# Reading a nanobody interface on a tetraphosphatase, swap by swap

The target is bis(5'-nucleosyl)-tetraphosphatase [asymmetrical] from Mycoplasmatota, possibly one domain of it: MFDEKSCGAVVYYRKHDDFRYVVIQQRHGRHFGFPKGHMEGHETEAMTAYREVKEETGLDVLVIPNVKAETTYSPRFGVKKQVVYFLAEAKSMTSEHHDDEILHVLWLDEEETLKKLTHQNDRDIFSLLVGHLKDERSL
The binder is a nanobody, and this is its starting sequence: QVQLVESGGGLVQAEGSLRLSCLVSGDVDINYESGWYRQAPGKQREFVARIGREHTTLYADSVRGRFTISKDNSKKTLYLQMGSLQPEDTAVYYCRLMPSRDYWGQGTQVTVSS

Computed backbone of the complex, before any changes:
Amino acid sequence: MFDEKSCGAVVYYRKHDDFRYVVIQQRHGRHFGFPKGHMEGHETEAMTAYREVKEETGLDVLVIPNVKAETTYSPRFGVKKQVVYFLAEAKSMTSEHHDDEILHVLWLDEEETLKKLTHQNDRDIFSLLVGHLKDERSL
Amino acid sequence: QVQLVESGGGLVQAEGSLRLSCLVSGDVDINYESGWYRQAPGKQREFVARIGREHTTLYADSVRGRFTISKDNSKKTLYLQMGSLQPEDTAVYYCRLMPSRDYWGQGTQVTVSS
């Protein structure tokens, strides 16, 4: 059981063998990470990820429901938080408008993404999910 | 010289449990991403579970909720706790360290009988 839960996605766009990934910069604190947020109402994890991507990036994506990475940590004493990230494929790199709390929406390659991400947990999530994409293509 | 040695395999009845261990020796930091893969007879090797530097996990859909990957850096050991085992889980299980160099163990047989 977890006291808090957020769901989000590592959003990618693929053109042949060339992959680009979405990184957002929060307006407050200026941190770079992936879109995510708390579940609302009767949402599934995947529904939450889809909504948060749309709200925070303006992108329309296909969330891949059977590919998710999970991490658990304690943000404060006595609290367990789960964060779940899916892979999500963007239909285009063109976004409309996004949440005012997001300063920038960036499209980066794999190496740039790893360098840009503020927190090690996000790099860990990214490596696991991108590693899965590579394994599926070579297997 | 880096060596990965799996143990804990064997014969178990359906719905049973096993815990696999992968002991890592040599001059290598197991804090890197590591994982378990398996290969059933006549099939391609498939992904089972992966664990990252910060203990983030990713599971194959077929084992999610039944298997738990973990590691103990002080013992240089990777674990796979396997529960609710079914005949289709029968395979040779391999541990793997990534990503700087790609290291594999020799495998341990898991056989699940009906």
């Amino acid at each position: 059981m977890f006291d808090e839960k957020s769901c989000g996605a590592v959003v990618y766009y693929r053109k042949h063998d060339d992959f680009r990934y979405v990184v957002i910069q929060q307006r407050h604190g200026r941190h770079f990470g992936f879109p995510k947020g708390h579940m609302e109402g009767h949402e599934t994890e995947a529904m939450t990820a889809y909504r948060e991507v749309k709200e925070e990036t303006g992108l329309d994506v296909l969330v891949i429901p059977n590919v998710k990475a999970e991490t658990t940590y304690s943000p404060r004493f006595g609290v367990k938080k789960q964060v779940v990230y899916f892979l999500a494929e963007a239909k285009s790199m063109t976004s409309e408008h996004h949440d005012d709390e997001i300063l920038h929406v960036l499209w980066l390659d794999e190496e740039e993404t790893l360098k840009k991400l503020t927190h090690q947990n996000d790099r860990d999530i990214f490596s696991l999910l991108v590693g899965h994409l590579k394994d599926e293509r070579s297997l | 010289q880096v060596q990965l040695v799996e143990s804990g395999g064997g014969l178990v009845q359906a719905e049973g449990s096993l815990r696999l261990s992968c002991l890592v020796s040599g001059d290598v930091d197991i804090n890197y991403e590591s994982g378990w893969y398996r290969q059933a007879p006549g099939k391609q090797r498939e992904f089972v579970a992966r664990i990252g530097r910060e203990h983030t996990t990713l599971y194959a859909d077929s084992v999610r909720g039944r298997f738990t990957i973990s590691k103990d850096n002080s013992k240089k050991t990777l674990y796979l706790q396997m529960g609710s085992l079914q005949p289709e889980d029968t395979a040779v299980y391999y541990c793997r360290l990534m990503p700087s160099r790609d290291y594999w163990g020799q495998g341990t047989q898991v056989t699940v009988s009906s």

Where does the nanobody sit? It covers a target helix running from Asn121 to Asp135, the neighboring strand from Lys68 to Thr72, and Asn66 in a loop. The surface is mixed: Leu128 is greasy, Asp124 and Asp135 are acidic, and the strand offers its backbone.

What holds it there at the start? Most contacts come from the second binding loop, CDR2. Binder Thr56 nestles among target Thr71, Asp124, Ile125 and Leu128, while binder Leu58 covers Val67, Lys68 and His132. From the framework, binder Phe47 rests on target His132 and binder Tyr37 hydrogen-bonds to Asp135. Binder Arg96, in CDR3, forms a salt bridge with that same aspartate.

Structures and outcomes here are all computed; nobody has measured any of this binding. Binder numbers simply count along the chain shown, not an antibody scheme.

## Arg53Gly

What happens when CDR2 residue Arg53, whose backbone hydrogen-bonds to target Asp124, becomes glycine? Predicted affinity increases, and the glycine design becomes the incumbent. Gly53 keeps the backbone bond, and neighboring His55 gains a backbone-to-backbone bond with target Thr72. The arginine side chain had no listed contact of its own, so losing it probably costs little.

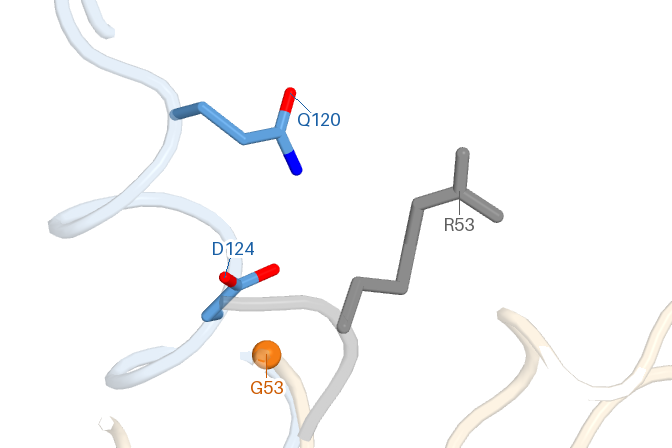
Arg53Gly, with the old side chain in gray, the new residue in orange and target Gln120 and Asp124 in blue. In every panel, a dashed line is a polar contact in that particular model; only those that persist from model to model count as bonds in the text.

## Tyr59Gln

How does the incumbent respond when Tyr59, at the end of CDR2 and only grazing target Lys68, becomes glutamine? Predicted affinity decreases, so the incumbent stays. Gln59 lies lightly against Lys68 and Glu70. The contacts hardly explain the drop; losing a large aromatic ring may matter more than gaining a polar neighbor.

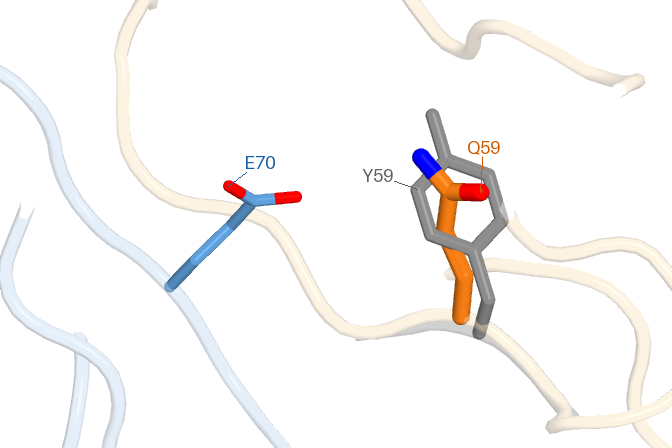
Tyr59Gln beside target Glu70.

## Glu33Tyr + Arg50Leu + Gly53His

What do three swaps do together? In CDR1, Glu33 rests on target Leu128. In CDR2, Arg50 hydrogen-bonds to the backbone of Leu128, lies against His132 and pairs with Asp135, while Gly53 offers its backbone to Asp124. Predicted affinity is about unchanged, and the incumbent stays. Tyr33 still covers Leu128, but Leu50 merely grazes it and the salt bridge is gone. His53 adds hydrogen bonds to target Gln120 and Asp124, which perhaps offset that loss.

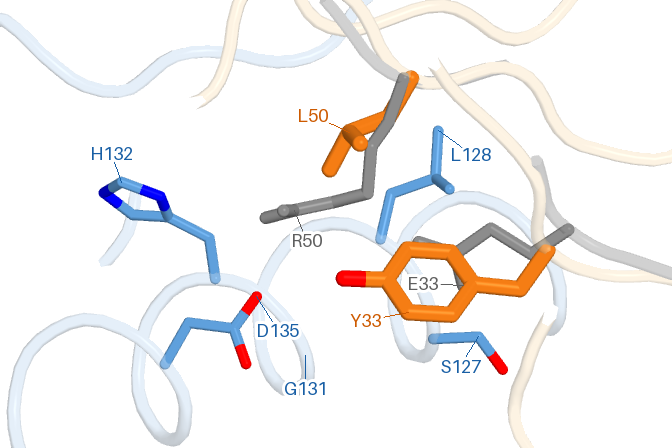
Glu33Tyr and Arg50Leu near target Ser127, Leu128, Gly131, His132 and Asp135.

## Arg50Thr + Thr57Arg + Leu58Ile

What if Arg50, with its salt bridge to target Asp135, becomes threonine, while two neighbors along CDR2 also change? Thr57 shares a backbone-to-backbone bond with target Glu70, and Leu58 covers Lys68, Ala69, Leu128 and His132. Predicted affinity decreases sharply, and the incumbent stands. Arg57 keeps its backbone bond and Thr50 touches Leu128, but Ile58 trades His132 for Leu129. Tyr37 loses its bond to Asp135, and Gly53 its bond to Asp124. A new salt bridge from binder Arg64 to Glu70 evidently doesn't compensate, though no single swap can be blamed.

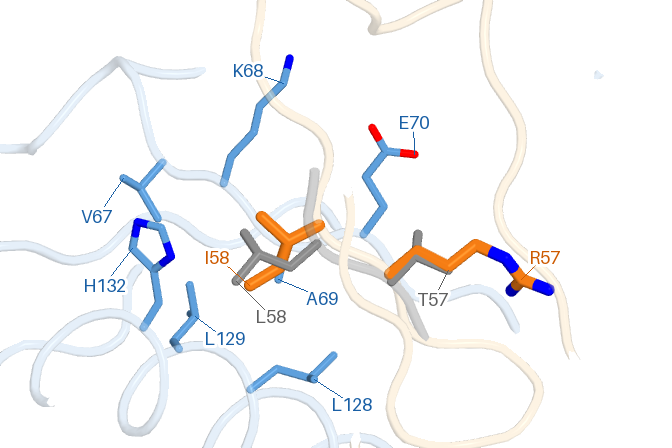
Leu58Ile and Thr57Arg near target Val67, Lys68, Ala69, Glu70, Leu128, Leu129 and His132.

## Glu33Lys + Arg50Thr + Thr56Tyr

Which contacts are at stake when Glu33, Arg50 and Thr56 all change? Glu33 leans on target Leu128, Arg50 pairs with Asp135, and Thr56 hydrogen-bonds to Thr71 while touching Asp124 and Ile125. With lysine, threonine and tyrosine in their places, predicted affinity decreases by a wide margin; the incumbent is kept. The model no longer places the binder reliably, so there are no new contacts to read. Tyrosine's bulk at position 56 is one possible cause, but this round can't separate it from the others.

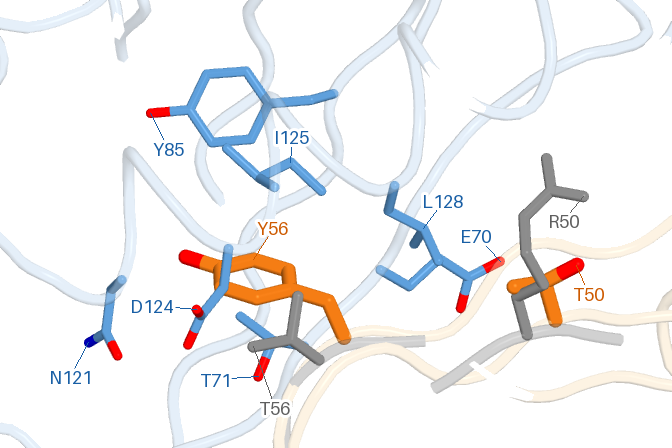
Thr56Tyr and Arg50Thr near target Glu70, Thr71, Tyr85, Asn121, Asp124, Ile125 and Leu128.

## Glu33Asp

Does shortening the acid at position 33, which lies against target Leu128, change anything by itself? Predicted affinity stays about level, and the incumbent remains. Asp33 still touches Leu128. The charge is the same and the side chain only slightly shorter, which fits so small an effect.

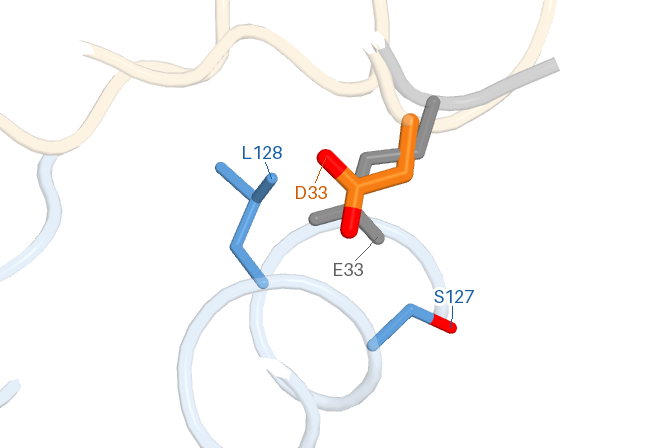
Glu33Asp beside target Ser127 and Leu128.

## Thr56Tyr

And tyrosine at position 56 alone, replacing the threonine that bonds to target Thr71 and touches Asp124 and Ile125? Predicted affinity decreases sharply, leaving the incumbent in place. Again the model finds no placement it trusts. Because this swap stands alone, the harm is its own: the likely problem is a large ring where a small side chain had fitted.

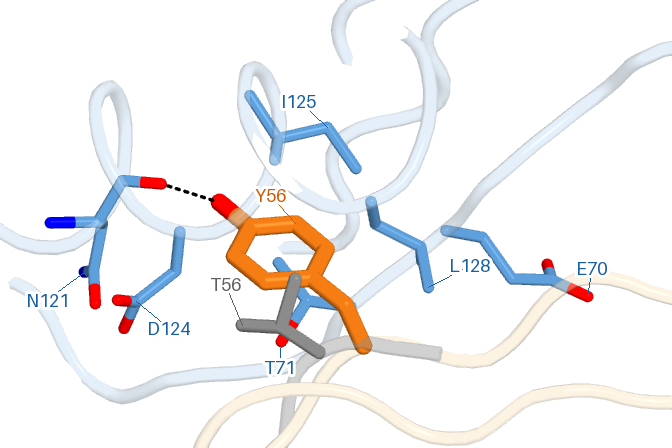
Thr56Tyr near target Glu70, Thr71, Asn121, Asp124, Ile125 and Leu128.

## Gly52Ala

What does one added methyl group do at CDR2 residue Gly52, which lies close to target Asp124 and Leu128 with little real contact? Predicted affinity increases, and Ala52 joins Gly53 in the incumbent. The alanine now sits firmly against both target residues, although Gly53 loses its backbone bond to Asp124. The extra contact with Leu128 probably outweighs that loss.

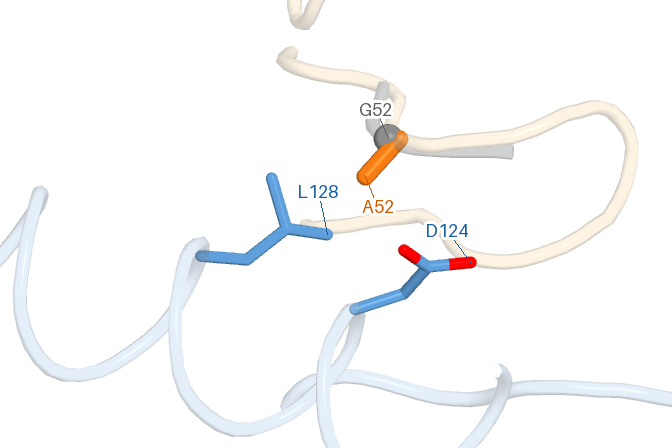
Gly52Ala against target Asp124 and Leu128.

## His55Asn

How much depends on His55, whose backbone pairs with that of target Thr72? With asparagine there, predicted affinity barely moves, and the incumbent stays. Asn55 lies loosely near Glu70, Thr71 and Thr72, without the steady backbone bond. That bond may therefore contribute little here.

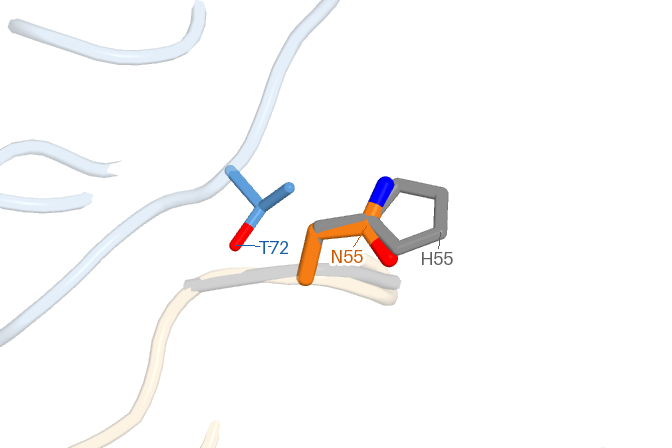
His55Asn beside target Thr72.

## Glu33Asp + His55Asn + Thr57Phe

Do swaps at three positions add up to anything? Glu33 touches target Leu128, while His55 and Thr57 make backbone-to-backbone bonds with Thr72 and Glu70. Predicted affinity is much the same, so the incumbent holds. Asp33 keeps its contact, and Asn55 and Phe57 keep their backbone bonds. Phe57 also lies against Glu70, but an aromatic ring probably gains little from a charged partner.

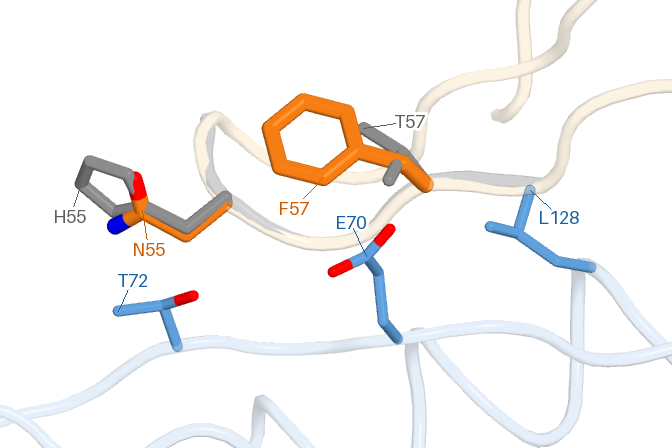
Thr57Phe and His55Asn near target Glu70, Thr72 and Leu128.

## Thr57Phe

What does phenylalanine do at position 57 without companions, given that Thr57 meets target Glu70 through its backbone? Predicted affinity shows no clear change; the incumbent stays. Phe57 retains the backbone bond, and this time its ring makes no steady contact. The side chain seems to matter little here.

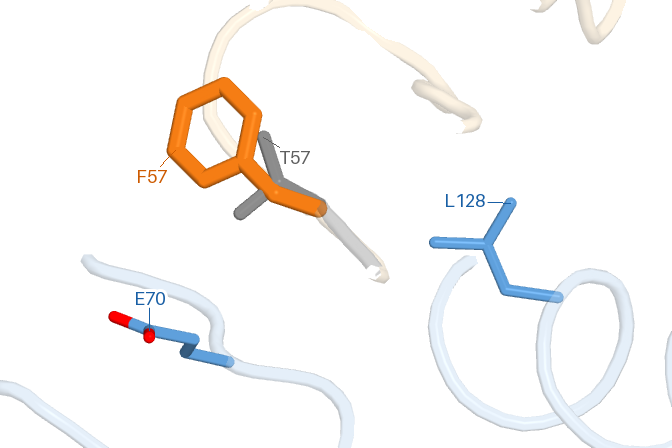
Thr57Phe near target Glu70 and Leu128.

## Glu33Asp + Arg50Ala + Pro99Asn

What follows when Arg50 gives up its salt bridge to target Asp135 and its contact with Gly131? In the same round, Glu33, which rests on Leu128, becomes aspartate, and CDR3 residue Pro99, which has no steady target contact, becomes asparagine. Predicted affinity increases, and all three swaps enter the incumbent. Asp33 now hydrogen-bonds to target Ser127 as well as touching Leu128. Ala50 only grazes Leu128, Asn99 touches nothing steadily, and Thr56 loses its contact with Leu128. The new bond to Ser127 may help, but the gain can't be assigned to any one swap.

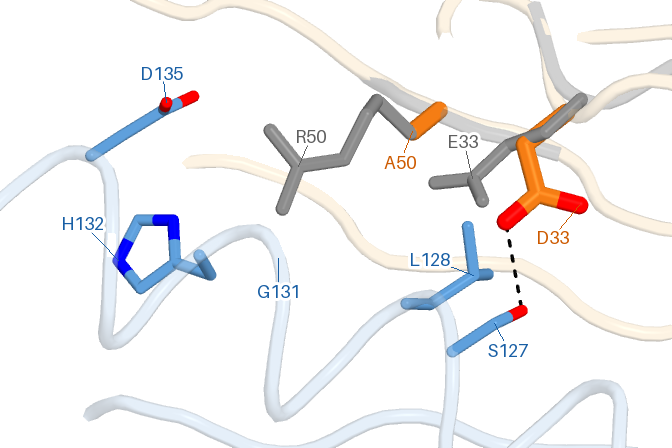
Arg50Ala and Glu33Asp near target Ser127, Leu128, Gly131, His132 and Asp135.

## Thr57Lys

Does a positive charge at position 57, where threonine's backbone pairs with that of target Glu70, alter the picture? Predicted affinity remains about the same, and so does the incumbent. Lys57 keeps the backbone bond but forms no salt bridge with Glu70, so the opposite charges apparently add little.

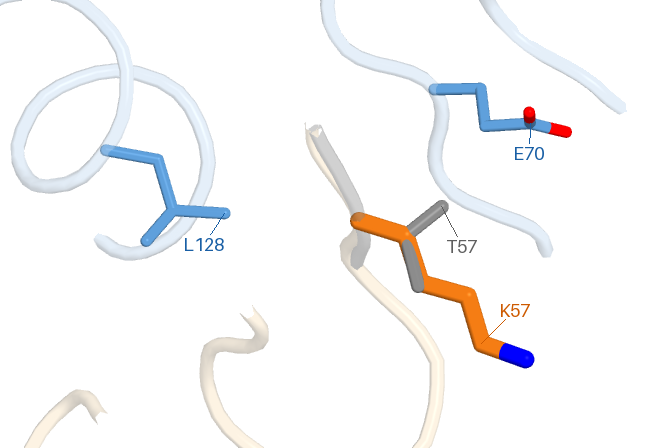
Thr57Lys near target Glu70 and Leu128.

## Ala52Leu

What does a larger greasy side chain do at position 52, where alanine touches target Asp124 and Leu128? Predicted affinity decreases sharply; the incumbent keeps Ala52. The model has no reliable placement for this variant. Leucine is probably too bulky for a spot that suits a single methyl.

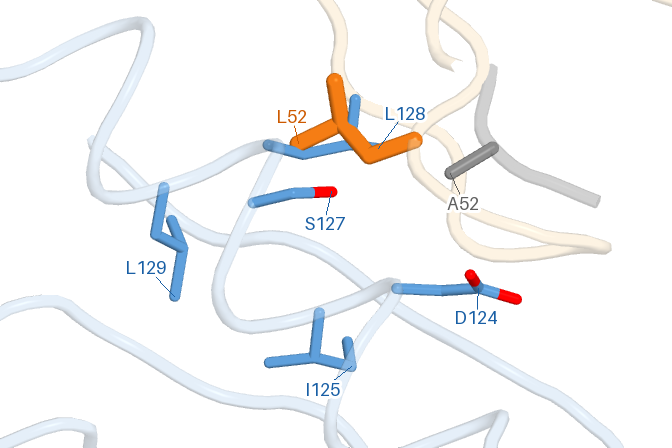
Ala52Leu, laid onto the earlier design's pose, near target Asp124, Ile125, Ser127, Leu128 and Leu129.

## His55Gly + Thr56Ser + Thr57Lys

How do three neighboring CDR2 swaps behave together? His55 and Thr57 make backbone bonds to target Thr72 and Glu70, and Thr56 bonds to Thr71 and touches Asp124 and Ile125. Predicted affinity decreases by a large margin, and the incumbent stays. Gly55 loses its contact. Ser56 keeps its hydrogen bond but no longer rests on Thr71, and Lys57 keeps its backbone bond. Since Lys57 is neutral alone, suspicion falls on the other two, perhaps through serine's missing methyl.

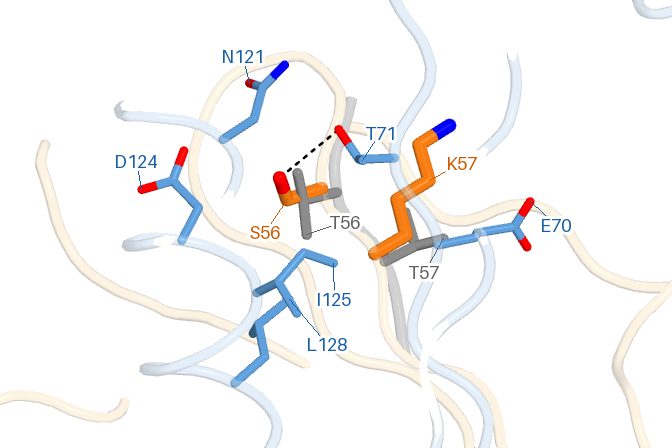
Thr56Ser and Thr57Lys near target Glu70, Thr71, Asn121, Asp124, Ile125 and Leu128.

## Ala50Pro + Thr56Ile + Tyr59Val

What if Ala50, grazing target Leu128, becomes proline, Thr56, bonded to Thr71, becomes isoleucine, and Tyr59, near Lys68, becomes valine? Predicted affinity decreases sharply, and the incumbent is unchanged. No trustworthy placement emerges. Isoleucine can't make threonine's side-chain hydrogen bond, a plausible part of the loss, but the three effects remain tangled.

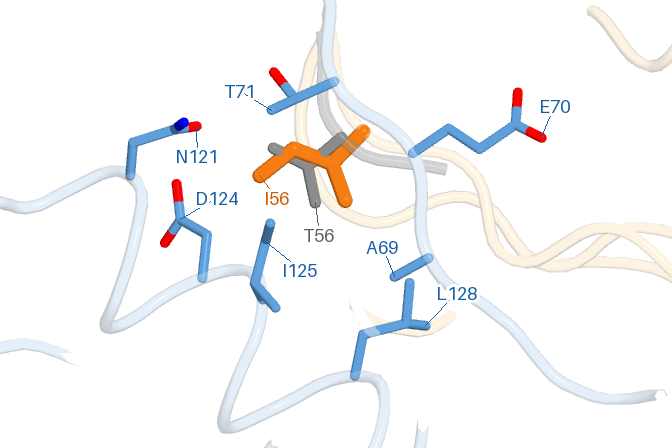
Thr56Ile near target Ala69, Glu70, Thr71, Asn121, Asp124, Ile125 and Leu128.

## The overall best

Which design comes out ahead? It is the incumbent carrying Glu33Asp, Arg50Ala, Gly52Ala, Arg53Gly and Pro99Asn, and its predicted affinity is far above the start: QVQLVESGGGLVQAEGSLRLSCLVSGDVDINYDSGWYRQAPGKQREFVAAIAGEHTTLYADSVRGRFTISKDNSKKTLYLQMGSLQPEDTAVYYCRLMNSRDYWGQGTQVTVSS

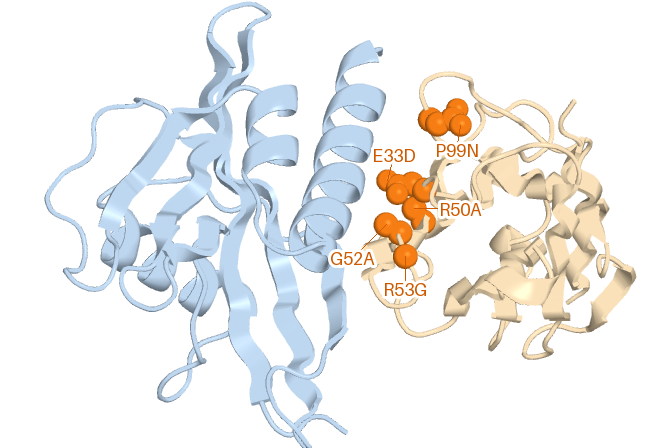
The whole final complex, with the target in pale blue, the binder in pale orange and the side chains that differ from the start as orange spheres.

## What this target wants from a binder

Which positions carry the interface? The predictions favor a compact CDR2 against the target's helix and strand. Position 52 wants a small side chain: alanine improves on glycine, while leucine fails. Position 56 is the most demanding. Threonine both bonds to target Thr71 and fits beside Asp124 and Ile125; tyrosine fails alone, and serine and isoleucine appear only in losing combinations.

Where is there freedom? Position 57 accepts threonine, phenylalanine or lysine, since its backbone does the work; arginine appears only in a losing group. Position 55 tolerates asparagine, while glycine there remains doubtful. Position 53 does well with glycine, and histidine is tolerated in company.

What about charge? A short acid at position 33 can reach target Ser127 and still touch Leu128. Arg50's salt bridge to Asp135 looks dispensable, as alanine sits in the best design and binder Arg96 still pairs with that aspartate. Threonine and proline at position 50 occur only in losing combinations.

What is best left alone? Tyr59 is worth keeping over glutamine, and Leu58 covers a broad greasy patch, though its one replacement, isoleucine, was never tried alone. Phe47 on target His132 and Tyr37 bonded to Asp135 are untested but persist in the final model. Above all, the predictions advise against bulk at positions 52 and 56.